Q: What is the target?

A: A cytochrome b5 heme-binding domain-containing protein from Selaginella moellendorffii, possibly just one domain of it.

Q: Here is its sequence: MPPPKQRNKVPFEKGFSQMDWLKLTQSHPDLAGLKGRSNRRMIAMEEVKQHRKQDDAWTVLRGRVYNITPYLNFHPGGLDMLMKAAGKDCTSLFNKYHAWVNAEFLLERCLLGALEQ

And the starting design, an 88-residue minibinder: QEEEEDEDYSDFELLAMFFSEVGATLKIVQALFALLASLSASGSDNSAVVKTLQRALSILEEILEEQERRFQEMVERKAARKAAEEDQ

In silico complex, binder last:
């Protein structure tokens, strides 16, 4: 019996490429799901920790809270990989590679607010 | 240089590497979209520049697809290596 085969993800499904993500960030009227609320509110970490589900996932990056739910299906490593950041502060994860600058760019339209000190 | 063994990246390291590479390319794409929007708003006399920028965007899209493909291959190699180790 062959060893368990990791699901061979098509690099991107139709409509879920990184280019499609960028286009979505430019066209969607409310990608973060703010529903008219300000993206400048202070959010307690206790609230962030409640958003750890596949249909309701938040993360913290450099003191800002992001709704990562709309990006989950665009990530080519699979939603399970990105879900490991849900409900958590992922700042230190990115520090080694200075990747937080680019993550902030990709998630800028998903901003919900700032992390309460 | 201490490249002694194959590097076994954690899932978080793979995420950081992905955002580092793909995000830089997407920043360039966004800048080109903004420039195209500005040129379209200005009216005529820009058709040759617009076509050139659209070609550049098409090339960048191909680069993004390759970056995504290479990332997926890294994820698959990590999974295959881990499965082989568990069979030992």
């Amino acid at each position: 019996m062959p060893p368990p085969k990791q699901r061979n993800k098509v690099p991107f499904e139709k409509g879920f490429s990184q280019m499609d993500w960028l286009k979505l960030t430019q066209s969607h009227p409310d990608l973060a799901g703010l529903k008219g609320r300000s993206n400048r509110r202070m959010i307690a970490m206790e609230e962030v920790k409640q958003h750890r589900k596949q249909d309701d996932a938040w993360t913290v990056l450099r003191g800002r809270v992001y709704n990562i739910t709309p990006y989950l299906n665009f990530h080519p490593g699979g939603l399970d990989m990105l879900m490991k950041a849900a409900g958590k502060d992922c700042t230190s994860l990115f520090n080694k590679y200075h990747a937080w600058v680019n993550a902030e760019f990709l998630l800028e339209r998903c901003l919900l607010g700032a992390l309460e000190q | 240089q201490e490249e002694e063994e194959d590097e076994d990246y954690s899932d978080f390291e793979l995420l950081a590497m992905f955002f580092s590479e793909v995000g830089a390319t997407l920043k360039i794409v966004q800048a080109l979209f903004a420039l195209l929007a500005s040129l379209s708003a200005s009216g005529s006399d820009n058709s040759a520049v617009v076509k050139t920028l659209q070609r550049a965007l098409s090339i960048l899209e191909e680069i993004l697809e390759e970056q995504e493909r290479r990332f997926q291959e890294m994820v698959e190699r990590k999974a295959a290596r881990k499965a082989a180790e568990e069979d030992q």

Where do they meet?

A: At a mostly helical site. The binder's first helix lies against target residues including Met81, Lys84, Phe94, Asn102 and Leu106, while its second reaches target Gln18, Met19 and Pro76. All structures and outcomes here are computed predictions, not measurements. Each trial changes the template, the best binder so far.

Q: Take E13V+L14N+S20P. Binder Glu13 pairs with target Lys96, Leu14 touches target Met81, and Ser20 has a backbone hydrogen bond with target Asn102. Does the variant retain less affinity?

A: Yes, far less is predicted, with no reliable pose. Proline may disrupt the helix, though the other changes could also matter.

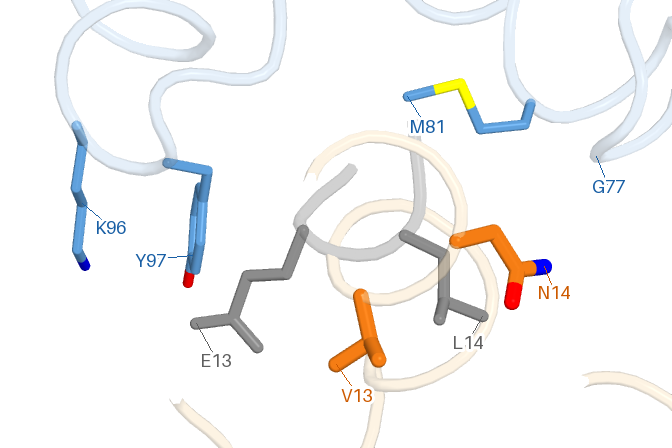
E13V and L14N near target Met81, Lys96 and Tyr97, with old side chains gray, new ones orange and target residues blue. Here and below, any dashes link polar atoms that lie close in one sampled model; a bond that most other predictions lack is treated as absent in the text.

Q: In L26E+E61M+R69M, binder Leu26 rests on target Gln18, Leu22 and Leu106, Glu61 meets target Met19, and Arg69 grazes target Phe12. Good idea or bad?

A: Bad; predicted binding drops sharply, and the binder's placement is uncertain. A charge among the target's leucines is a plausible cause.

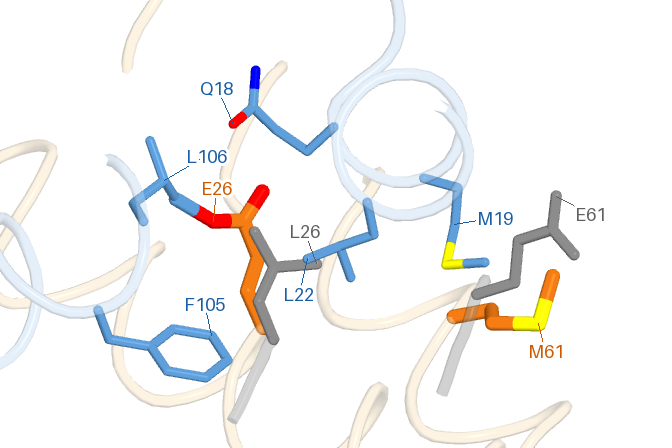
L26E and E61M with target Gln18, Met19, Leu22 and Leu106.

Q: Would A16V+K27W help or hurt? Binder Ala16 sits against target Phe94 and Tyr97, and Lys27 hydrogen-bonds to target Asn102.

A: Hurt badly, by prediction. Val16 adds target Leu93, while Trp27 lies on target Val101 and Phe105 without that bond. Crowding at 16 or the lost bond could be responsible.

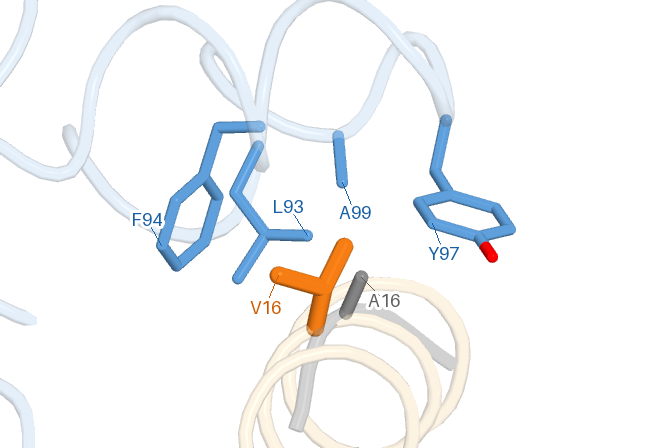
A16V with target Leu93, Phe94 and Tyr97.

Q: For L15R+F19W+Q72F, binder Leu15 touches target His75, Met81 and Leu82; Phe19 meets target Tyr71, Phe94, Ala103 and Leu106; Gln72 skims target Pro76. Is affinity lower?

A: Yes, computed affinity is much lower, and no dependable pose emerges. These largely nonpolar surroundings may reject arginine's charge or tryptophan's bulk.

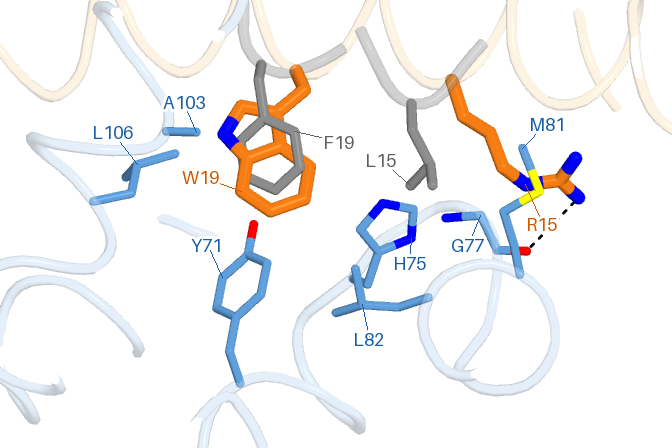
F19W and L15R with target Tyr71, His75, Met81 and Leu106.

Q: Is F12Y+E61M+F71L a good idea? Binder Phe12 contacts target Lys84 and Leu93, Glu61 meets target Met19, and Phe71 covers the target's His75 to Gly77 loop.

A: No, modelled binding drops. Tyr12 and Met61 keep the same partners, but Leu71 only brushes target Pro76, perhaps fitting the loop less well.

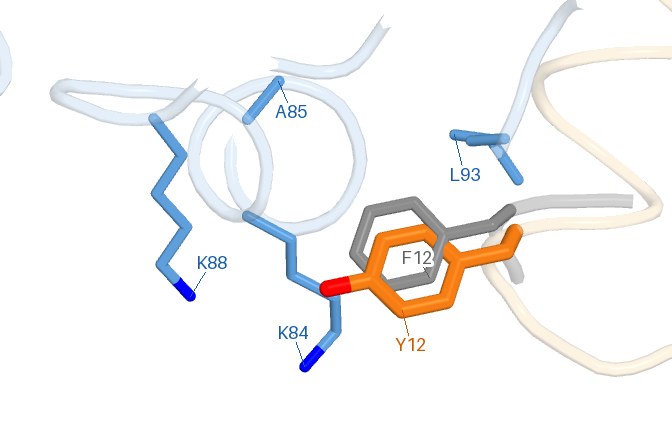
F12Y with target Lys84, Ala85 and Leu93.

Q: Does V22I+E61F help or hurt, given that binder Val22 touches target Gln18 and Glu61 target Met19?

A: It is predicted to hurt. Both partners remain, but binder Val29 and Phe33 lose target Leu22. The larger side chains may nudge the helices out of position.

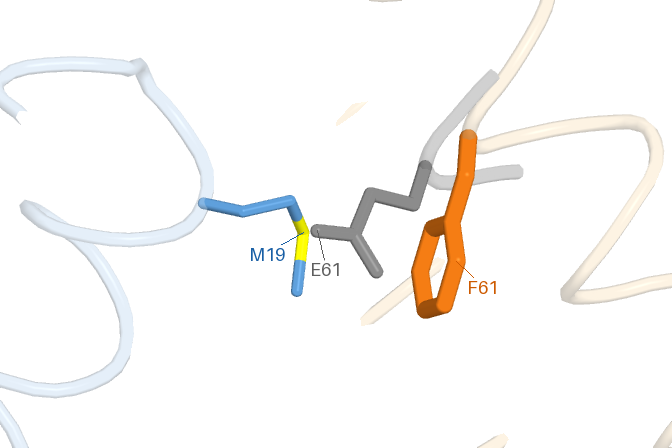
E61F beside target Met19.

Q: F19H+L64T replaces binder Phe19, in the hydrophobic pocket by target Phe94, and Leu64, on target Met19. Does it retain less affinity?

A: Yes, less is expected. His19 loses target Tyr71 and Phe94, and Thr64 has no lasting contact. Both spots probably prefer less polar side chains.

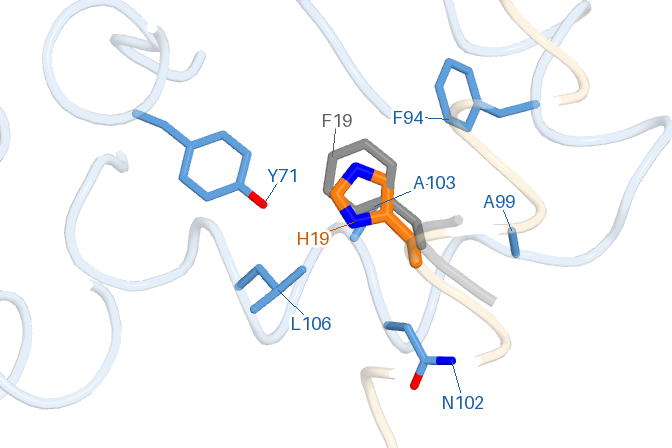
F19H with target Tyr71, Phe94, Asn102 and Leu106.

Q: F12L+F19M+S20N: good idea or bad? Binder Phe12 lies on target Lys84 and Leu93, Phe19 fills that pocket, and Ser20 has its backbone bond with target Asn102.

A: Good; predicted affinity rises, and this becomes the template. Leu12 adds target Ala85. Binder Met19 gains target Leu107, giving up target Tyr71 and a backbone bond. Asn20 touches target Ala99 and adds a hydrogen bond to Asn102. Flexible packing and the new bond may both contribute.

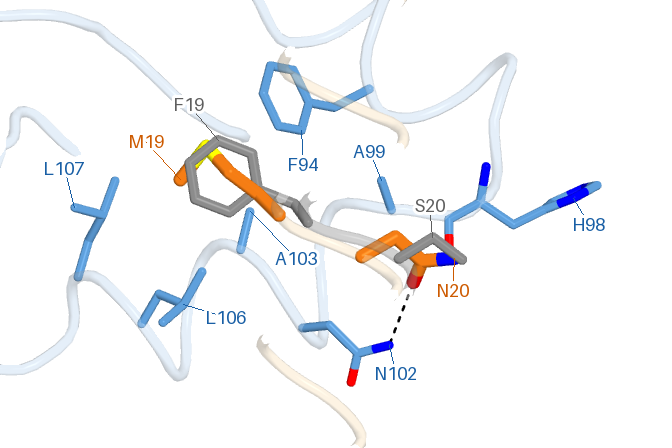
F19M and S20N with target Phe94, Ala99, Asn102 and Leu107.

Q: Would L15V+M19F+A24S help or hurt? Binder Leu15 meets target His75, Met81 and Leu82, binder Met19 occupies the pocket, and Ala24 grazes target Asn102.

A: Neither, really; predicted binding holds steady and the template stays. Val15 keeps those partners, Phe19 regains target Tyr71, and Ser24 hydrogen-bonds to target Asn102. The pocket seems to accept phenylalanine or methionine, though effects could cancel.

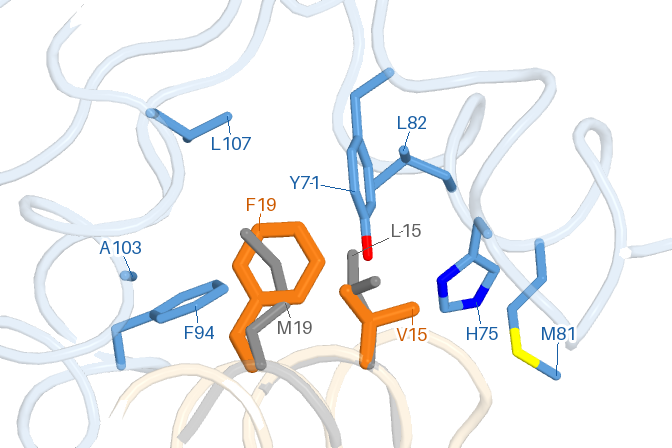
M19F and L15V with target Tyr71, His75, Met81 and Phe94.

Q: In N20H+A24H+L26E, binder Asn20 bonds to target Asn102, which Ala24 skims, and Leu26 touches target Gln18 and Leu22. Is affinity lost?

A: Yes, the predicted loss is large. His20 bonds to the backbone of target His98 but lacks the side-chain bond to Asn102. His24 stays marginal, and Glu26 loses target Gln18. Charge at 26 is again a suspect.

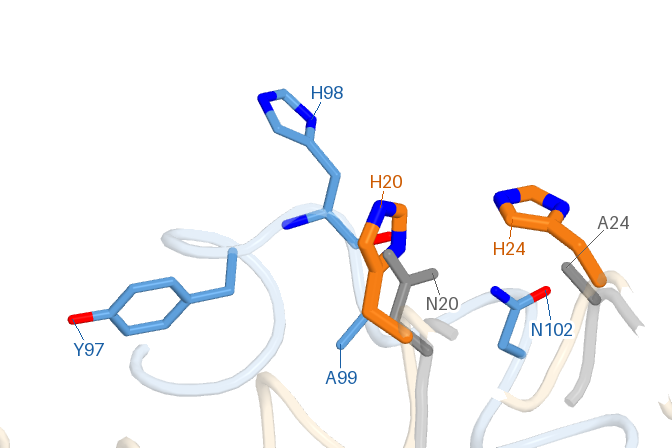
N20H and A24H with target His98, Ala99 and Asn102.

Q: Is E5V+L64F+Q72H good for binding? Binder Glu5 has no stable partner, Leu64 brushes target Gln18 and Met19, and Gln72 skims target Pro11, Phe12 and Pro76.

A: No, computed binding falls steeply. Val5 stays free, Phe64 settles on target Gln18 and Met19, and His72 grazes target Pro76. These contacts don't explain the fall.

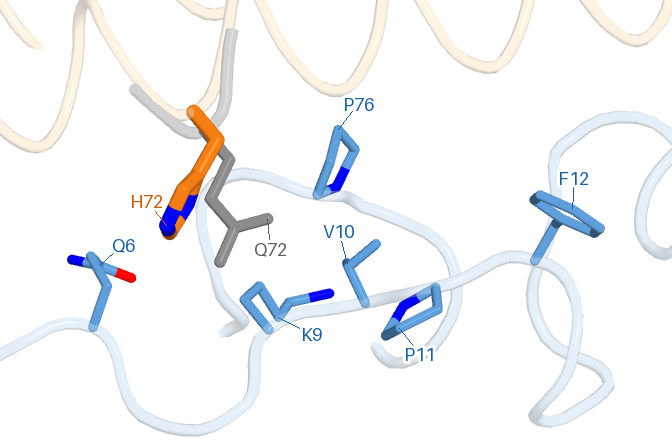
Q72H with target Pro11, Phe12 and Pro76.

Q: Would F33M+F71I help or hurt? Binder Phe33 rests on target Met19 and Leu22, and Phe71 spans the target's Pro76 loop and Met81.

A: It is predicted to help, and becomes the template. Met33 touches only lightly, Ile71 keeps target Pro76, and binder Phe18 shifts onto target Gly77 and Met81. Less bulk may let the first helix seat better, but neither change is isolated.

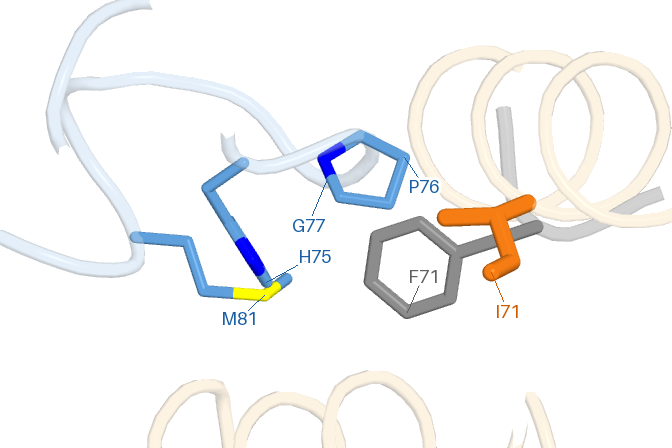
F71I with target His75, Pro76, Gly77 and Met81.

Q: With Q30A+L64V, binder Gln30 starts on target Leu22 and Phe105, and Leu64 on target Gln18 and Met19. Does less affinity remain?

A: Yes, less in the prediction. Ala30 loses target Phe105 and Val64 loses target Met19, so both may be too short.

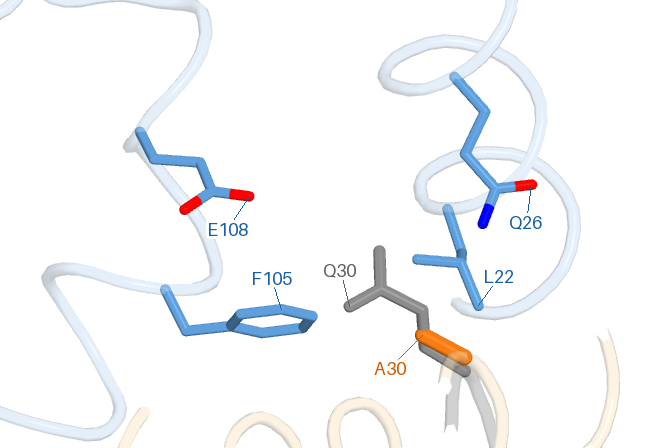
Q30A with target Leu22, Gln26 and Phe105.

Q: D11L+Q72D: good idea or bad? Binder Asp11 forms a salt bridge with target Lys84, and Gln72 brushes target Pro76.

A: Bad; expected affinity plunges. Leu11 still touches target Lys84, and Asp72 meets target Pro11 and Pro76. Losing the charge pair is a likely cost.

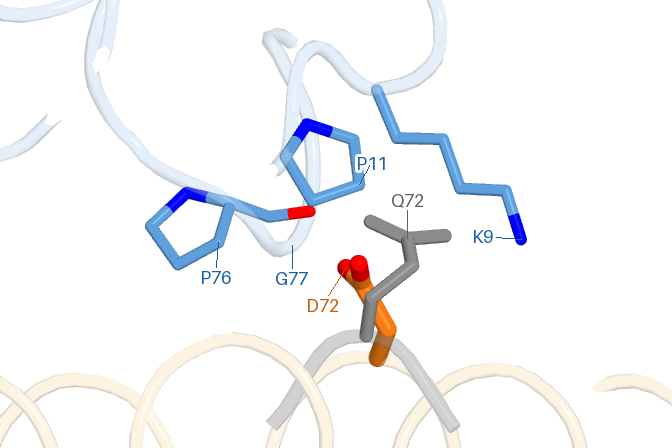
Q72D with target Lys9, Pro11 and Pro76.

Q: Does D11L+K51Q+D87A help or hurt? Binder Asp11 has that bridge, while binder Lys51 and Asp87 have no regular partners.

A: It hurts predicted binding greatly, although Leu11 contacts target Met81 and Lys84. The other changes remain off the interface, which strengthens the case for the salt bridge.

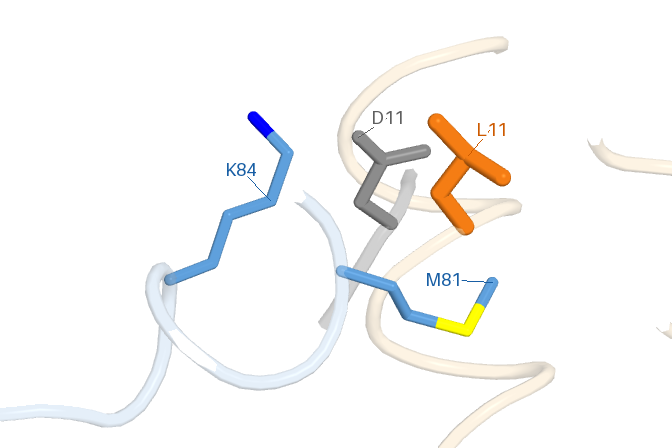
D11L with target Met81 and Lys84.

Q: A16M+I71Y replaces binder Ala16, against target Phe94 and Tyr97, and Ile71, on target Pro76. Is affinity lower?

A: Yes, modelled affinity declines. Met16 moves to target Cys90 and Leu93, while binder Tyr71 hydrogen-bonds to target His75. As with valine, position 16 may lack room.

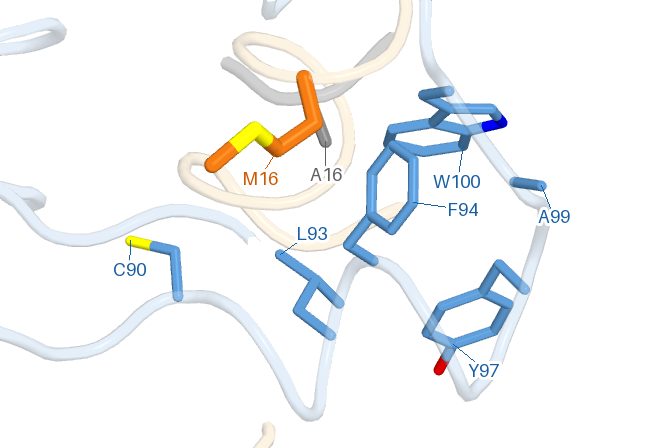
A16M with target Cys90, Leu93, Phe94 and Tyr97.

Q: Is L64F+I71E+Q72N a good idea? Binder Leu64 meets target Gln18 and Met19, and Ile71 sits on target Pro76, which binder Gln72 grazes.

A: No, predicted binding is far weaker. Phe64 keeps both partners, but Glu71 and Asn72 scarcely reach the target. Glutamate probably suits the proline poorly, and phenylalanine may be too bulky at 64.

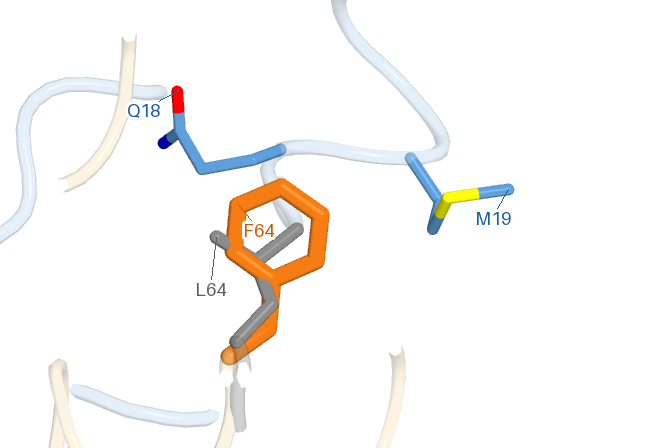
L64F with target Gln18 and Met19.

Q: Would E7L+I71Y help or hurt? Binder Glu7 has no settled contact, and Ile71 touches target Pro76.

A: Hurt, as computed. Leu7 reaches target Lys88 and binder Tyr71 again bonds to target His75, yet binder Leu15 loses target Met81 and Phe94. Both trials with I71Y show that loss, suggesting the ring displaces the first helix.

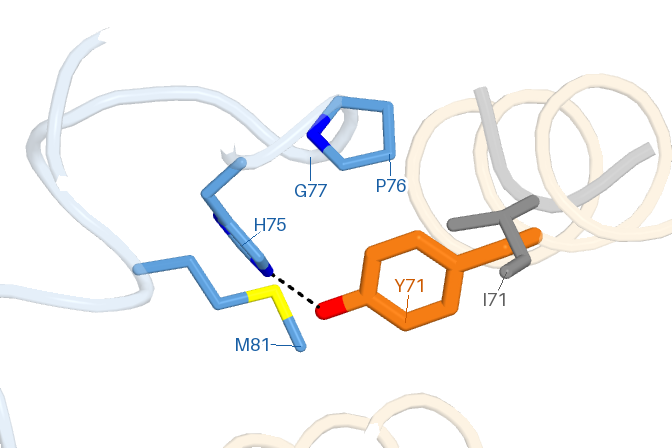
I71Y with target His75, Pro76, Gly77 and Met81.

Q: In N20I+L26D+K27F, binder Asn20 and Lys27 both bond to target Asn102, and Leu26 touches target Gln18, Leu22 and Phe105. Does it retain less affinity?

A: Yes, far less is predicted, without a trustworthy pose. It probably suffers from putting nonpolar groups at hydrogen-bonding positions and a charge on a hydrophobic patch.

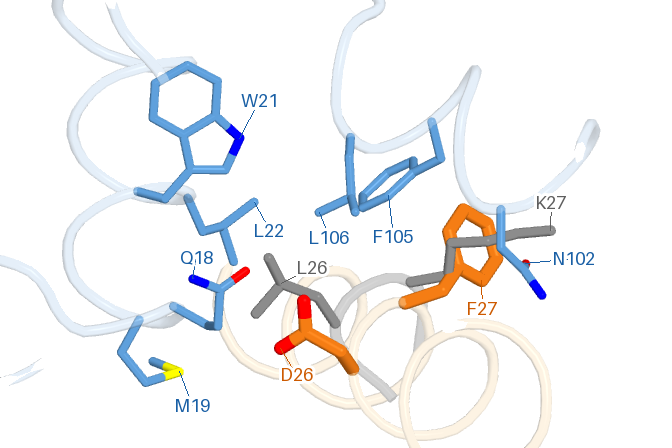
L26D and K27F, laid onto the template's pose, with target Leu22, Asn102 and Phe105.

Q: Which design is best overall?

A: The one carrying F12L+F19M+S20N+F33M+F71I, predicted to bind far better than the start, with a confidently modelled interface: QEEEEDEDYSDLELLAMFMNEVGATLKIVQALMALLASLSASGSDNSAVVKTLQRALSILEEILEEQERRIQEMVERKAARKAAEEDQ

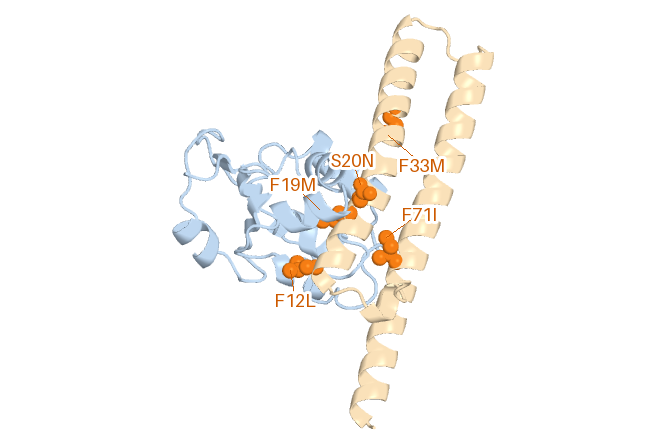
The final complex, target pale blue and binder pale orange, with side chains that differ from the start as orange spheres.

Q: What does this target want from a binder?

A: Changes come in groups, so single positions are inferences. The predictions favor a first helix with a hydrophobic face: leucine at binder positions 12, 15 and 26, small alanine at 16, and methionine or phenylalanine at 19. They favor polar anchors alongside it, with binder Asp11 pairing with target Lys84, and binder Asn20 and Lys27 bonding to target Asn102. Moderately sized binder side chains complete the interface: Gln30, Met33, Leu64 and Ile71.

They disfavor acids at 26, proline at 20, extra bulk at 16, histidine at 19, tyrosine or glutamate at 71, and giving up the Asp11 salt bridge.